The target is a VWFA domain-containing protein from Oscillatoriales.

Target sequence: MDSLLEGGAAIQQRDYTLIIDKSKDMYLPDSAIGKSPWELMQESVIKLATECEKLDLDGLTVYLFSDYFKRYDQVTSADLVHIFLENQPSGKTNLADALKDAIDNYFERRALNIAKPNGETILVVTAGEIEDPERVKDIIIFAANNLQQDEELGISLIQVGNKPEVTQFFQLLDNGLQTIGARFDICNTVTIEDLENMNLTDVFINAIFS

Starting minibinder sequence: SLEAARAAYQAVHGETFAVLMKIDDYLDRHGGYGDPDDPEYARLLKENAKIHPRLEPVHLAFMKLFMAQ

This is the structural model for those sequences.
């Protein structure tokens, strides 16, 4: 009872950032669903952003990344249509640069005392085999080691598709960070297919507490 | 009409995927370089350029209807 009430409060007064894969792997069809990863991501992200807007009235920070990233500030769900229109999948899955910028952005807002009181949730949506996974791991460990509390920053890793290399890497980040030097376990994992069947409030709660 | 818009988007998106996979295959066979004077590559670029003007309208139409749900 109290943990459900606490969870509902924890997702309020919080900043939300989306980091979205636009690599060429987003075109690979998934015959079981009848949608490309790019189409499925667009649909799921619009639903997520619509819910995030209810929680964070200042708008979202959105990254689209492949070889490089583009950052969009104060994004609404209506803005996402235009963002998706100007971004067609191509290139490799360079998550590290986008993730570092997002984490640096959070710490900058914290240092200026303009971060939301309940911290930030970063949602990463990706299908591709991640370039330089050791650098991604180091960035996340650095972030975890600069937090005052576990709940201050959560990273939800949302896998599109079923590449086992992505699954294995995300499981390492979800379950293994403290064994390799992180102060806190700040990552959790979700598949995009499970996301479509979940209550989105639970996704946001799990990004903080699981 | 959402399902009609989805199908129209999926069709053009599928055409885009097919062409981009051919371009990706070409680049893999040529060390990552596309020679604009090579007739095979030039044909792939022309094929891709024909899809671009068709993709945006169906993409926008689908997204607008999906957002209205």

None of these binders was made or assayed, so every structure and binding effect below is a prediction.

The first step put R6A, E56D and M63L into the binder, and the variant came out far behind the start in the prediction. It could not be placed reliably on the target. R6 had formed salt bridges with the target's E39 and E43, M63 had rested against Q42, I46 and V81, and E56 had only grazed L85. Losing the salt bridges was a plausible cost, though the branched leucine may also have fitted poorly.

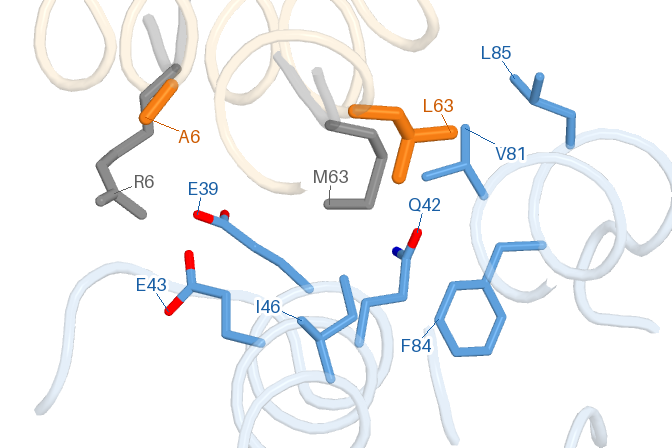
M63L and R6A overlaid on the starting pose near target E39, E43, I46 and V81, with old side chains gray, new ones orange and target residues blue. Only one of the repeated predictions is pictured each time, with dashes for its possible hydrogen bonds; the discussion ignores those that don't recur across predictions.

With the start still serving as the parent sequence, L60V and M67Y also landed far behind. Binder L60 had leaned on the target's L85, while M67 had lain against I46, S77 and V81. No dependable pose emerged, but a rigid tyrosine may have been hard to fit where a flexible methionine had been.

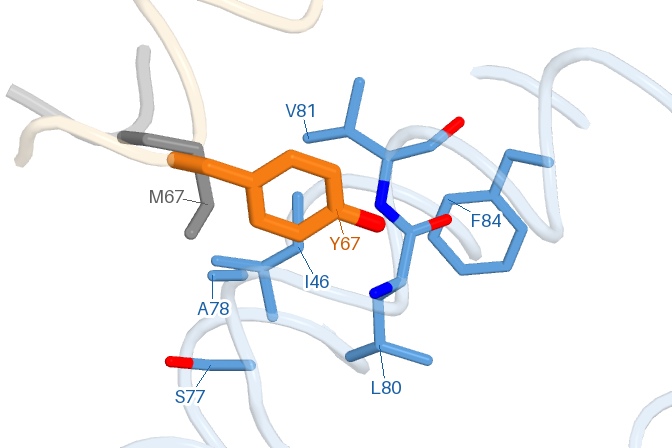
M67Y overlaid on the parent's pose, beside target I46, S77 and V81.

Q10K, L20I and D24Q together left the design far behind in the prediction, with its position uncertain. On the binder's first helix, Q10 had hydrogen-bonded to target E39 and the backbone of G34, L20 had touched Y27, and D24 had paired with the target's K24. Neutral glutamine cannot keep that salt bridge, although any of the three mutations could have contributed.

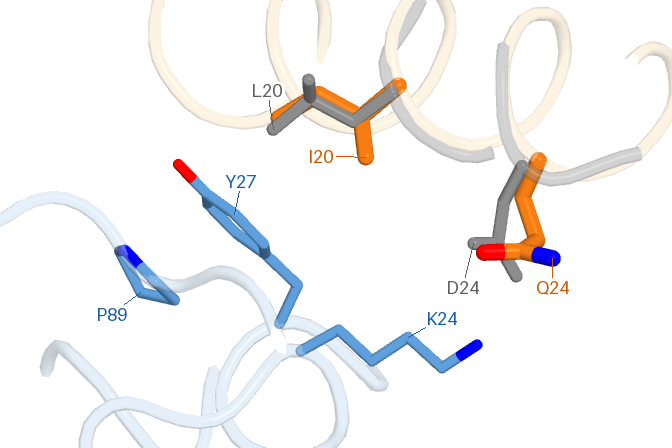
L20I and D24Q superimposed on the parent's pose, with target K24, Y27 and P89.

Next came P53A and L60F, which came out ahead and were carried forward. Binder position 53 had no lasting contact before or after, and F60 traded leucine's contact with target L85 for a light brush with V81 and H82. Elsewhere, binder N48 gained a hydrogen bond to Q88 and H52 settled against L85 and Q88, while F62 lost E43 and M67 lost V81. The benefit may have come from this shift along the second helix.

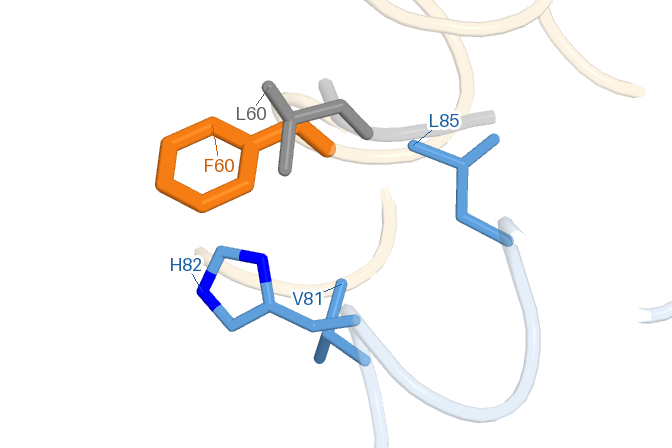
L60F next to target V81, H82 and L85.

Against this new parent sequence, Q10H, H13F and D24R fell far behind, and no trustworthy complex was predicted. Binder Q10 had hydrogen-bonded to target E39, and H13 had sat against W38. D24R put a positive charge where an acid had paired with the target's K24, so repulsion was one likely factor.

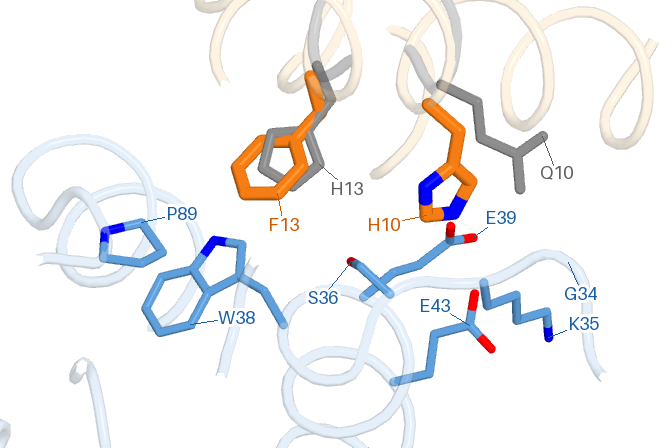
H13F and Q10H laid over the parent's pose, near target S36, W38 and E39.

The step combining H13Q, L45M and K64R came out far ahead in the prediction and became the parent sequence. Binder Q13 only skimmed the target's W38, where histidine had made fuller contact, while F17 now reached W38 and M63 picked up I46. Positions 45 and 64 made no steady contact in either design. Glutamine may have left room for F17, but its effect was not separated from the other two.

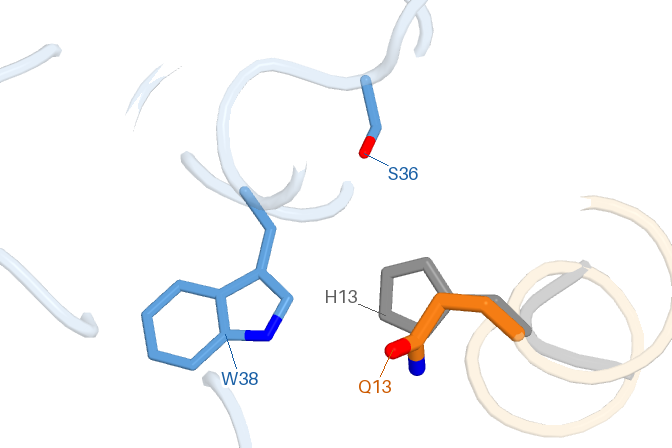
H13Q beside target S36 and W38.

F60K with F66Q put the variant far behind, without a reliable pose. Binder F60 had by now settled against target V81, H82 and L85, and F66 had covered E43, I46 and K47. Both rings gave way to polar side chains, which probably suited these partly hydrophobic surfaces less well.

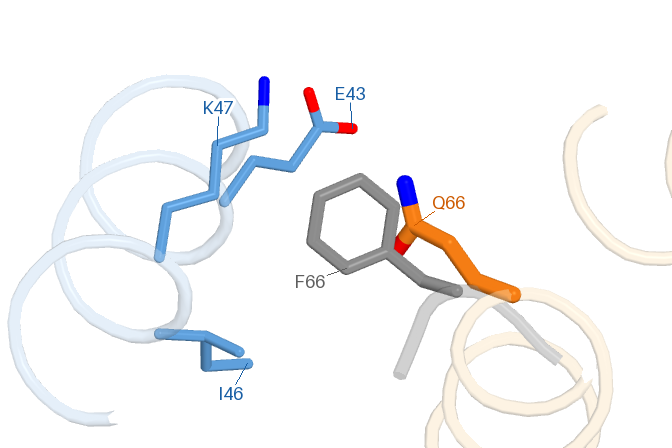
F66Q overlaid on the parent's pose, facing target E43, I46 and K47.

The prediction also placed F17T and F60H far behind. Binder F17 had nestled among target Y27, S36 and W38, whereas threonine hydrogen-bonded to the Y27 backbone and touched P29. H60 kept only L85, and despite some new contacts elsewhere, binder R6 and Q10 lost their polar links to E39. The new hydrogen bond apparently could not offset the lost aromatic packing and polar links.

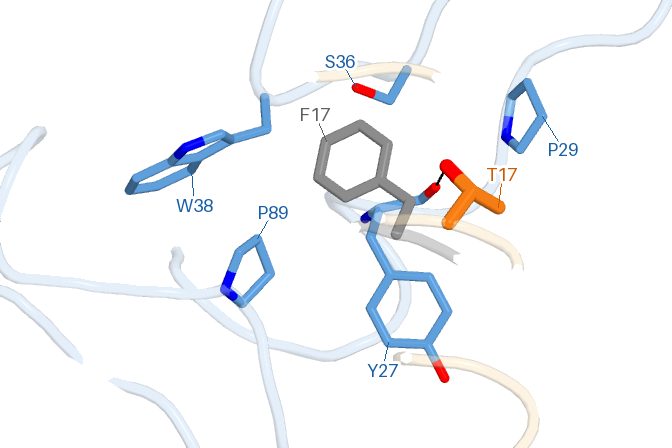
F17T among target Y27, P29, S36 and W38.

Y9F, F17I and M63G finished far behind as well, with no dependable placement. Y9F removed the hydroxyl available for hydrogen bonding to target Q42, and F17I took away the ring beside Y27 and W38. Glycine at binder position 63 left no side chain to cover I46 and V81, and may also have destabilized the helix.

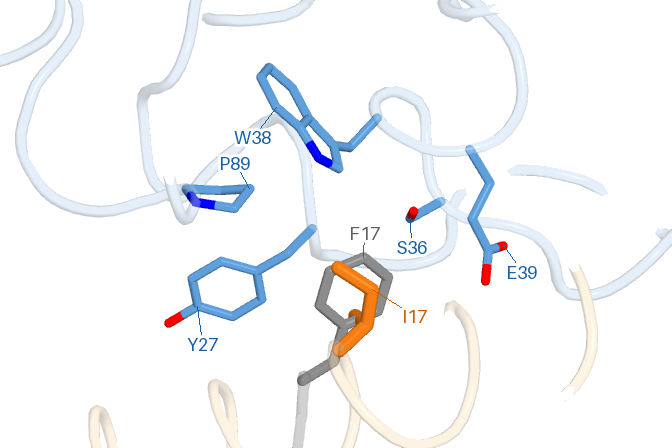
F17I with target Y27, S36 and W38.

When D24W, H52W and M67T were tried, the design came out far behind its parent sequence. Binder W24 lay against target K24 and Y27 but could not form the salt bridge. W52 kept Q88 while losing histidine's contact and backbone hydrogen bond with L85, and T67 kept I46 but not S77. Binder F17 also slipped off S36 and W38. Added bulk seemed a poor substitute for specific polar contacts.

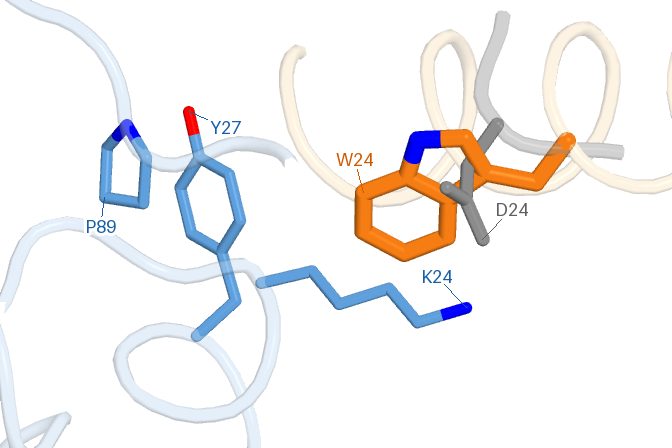
D24W near target K24, Y27 and P89.

R6K, Q10L and F66L trailed far behind in the prediction, and the complex was too uncertain to read. Lysine kept the binder's positive charge, but may not have spanned target E39 and E43 as arginine had. Leucine could not reproduce Q10's hydrogen bonds to G34 and E39, and at position 66 it offered less surface to I46 and K47.

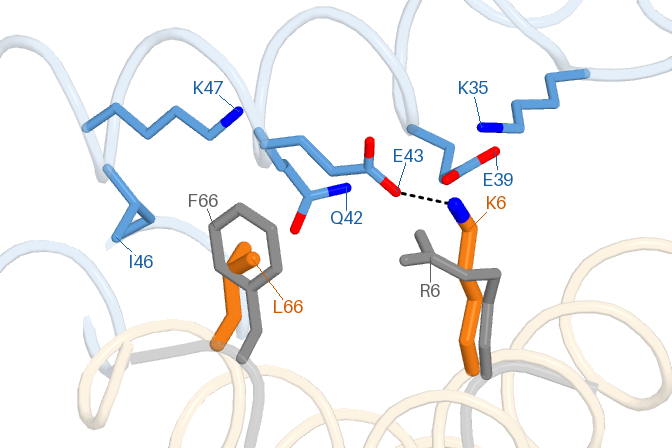
F66L and R6K alongside target E39, E43, I46 and K47.

Y9W, F60L and M63Y moved the design ahead, and all three entered the parent sequence. Binder W9 gave up tyrosine's hydrogen bond to target Q42 but spread across E39, Q42 and E43. Y63 hydrogen-bonded to Q42 while still covering I46 and V81, and L60 touched just L85. Binder H59 switched its hydrogen bond from Q42 to the V81 backbone, F62 regained E43 and Q13 met E39, although R6 and Q10 lost their polar links to E39. Broader packing along this target helix may have outweighed those losses.

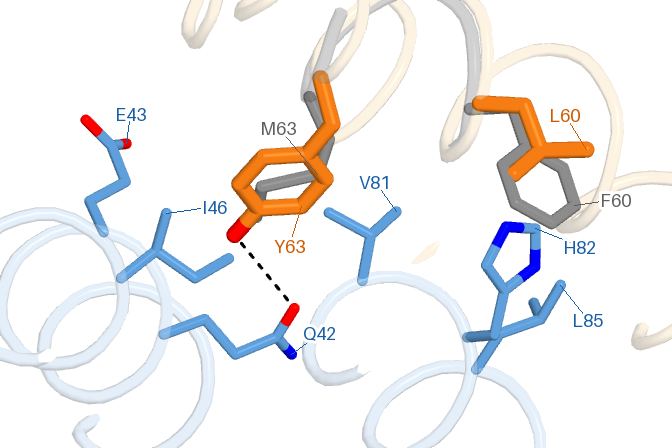
M63Y and F60L facing target Q42, I46, V81 and L85.

A step with D24E, E56K and Y63M came out about level in the prediction and was not kept. Binder E24 preserved the salt bridge to target K24, and K56 touched L85 as glutamate had. M63 covered Q42, I46 and V81 without the hydrogen bond, and H59 lost contact with F84. Unless opposing effects cancelled, methionine and tyrosine served similarly at position 63.

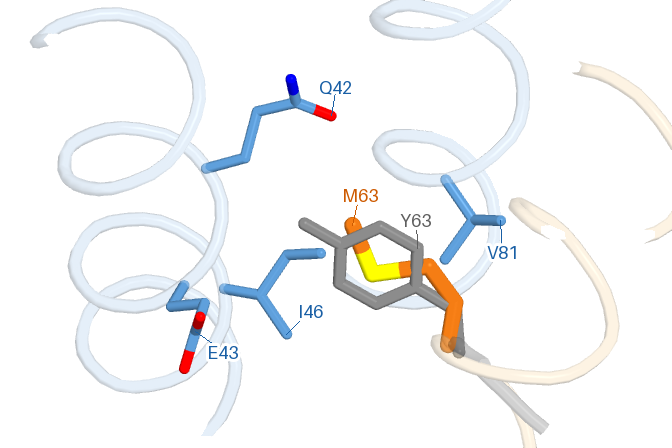
Y63M beside target Q42, I46 and V81.

L20A and F66L dropped the design far behind. Binder A20 still reached target Y27 and Q88, though with a smaller side chain, while L66 kept E43 and lost I46 and K47. Binder W9 also lost E43, and H52 its hydrogen bond to L85. Uncovering I46 would fit the other setbacks involving F66, but the alanine may have shared the blame.

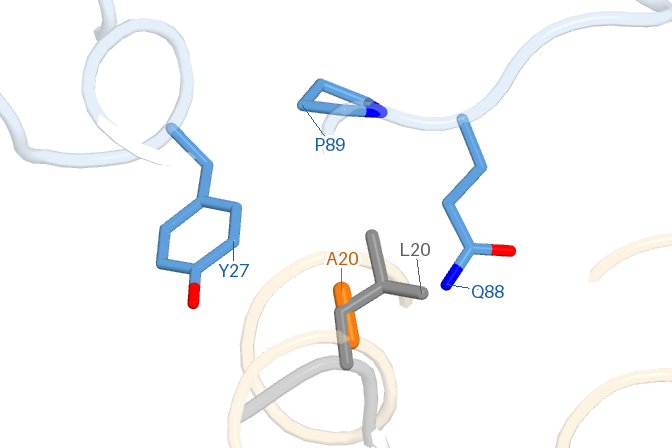
L20A with target Y27, Q88 and P89.

With W9E, L20N and E47R, the variant came out behind in the prediction. Binder E9 kept none of tryptophan's contacts, perhaps because target E39 and E43 repelled it. N20 stayed against Y27 and hydrogen-bonded to the P89 backbone, while binder position 47 remained without a steady partner. Binder D24 exchanged its salt bridge for a hydrogen bond to Y27, and Q13 replaced N48 in bonding to Q88, which may have cushioned the loss.

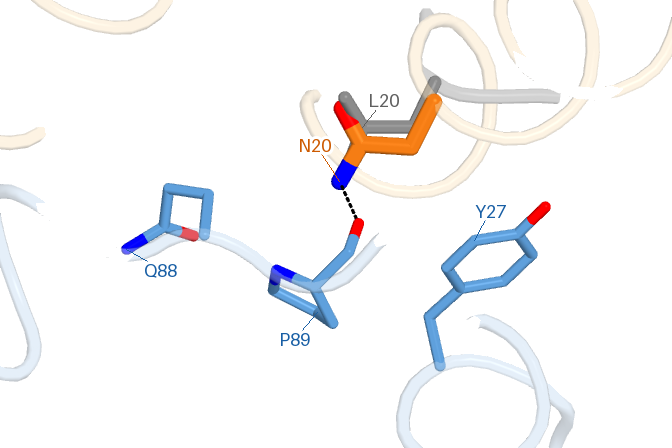
L20N near target Y27, Q88 and P89.

The best design overall was the one from the Y9W, F60L and M63Y step, which came out far ahead of the start and had a confidently predicted interface. It differed from the start by Y9W, H13Q, L45M, P53A, M63Y and K64R, with position 60 back at leucine.

Final sequence: SLEAARAAWQAVQGETFAVLMKIDDYLDRHGGYGDPDDPEYARLMKENAKIHARLEPVHLAFYRLFMAQ

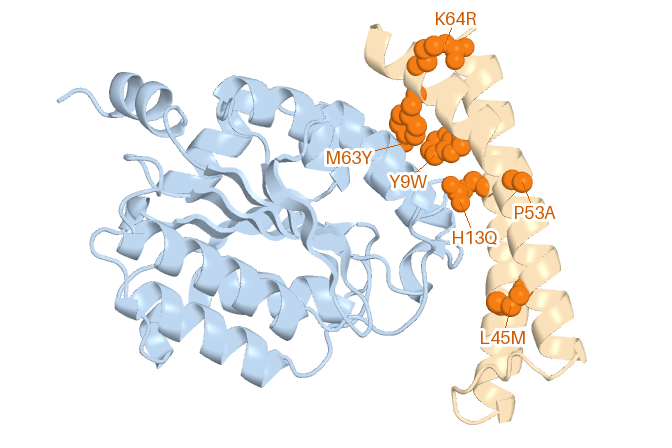
The whole final complex, with the target pale blue, the binder pale orange and side chains that differ from the start as orange spheres.

For this target, the predictions favored large hydrophobic side chains on both binder helices, backed by a few polar contacts. Because mutations always came in groups, each preference is an inference. On the first helix, that meant phenylalanine at 17 against target Y27 and W38, leucine at 20 beside Y27, and an aromatic residue at 9, with tryptophan covering E39, Q42 and E43 in the best design. Arginine at 6 suited the target's E43, glutamine worked at 13, and either aspartate or glutamate at 24 matched K24.

On the second helix, the predictions favored tyrosine or methionine at 63, phenylalanine at 66 and methionine at 67, all gathered around target I46. Leucine or phenylalanine at 60 covered L85, histidines at 52 and 59 hydrogen-bonded to the target's backbone, and asparagine at 48 reached Q88. The predictions argued against shrinking the side chains at 17, 20, 63 or 66, making 60 polar, placing an acid at 9, replacing the glutamine at 10, or giving up the negative charge at 24.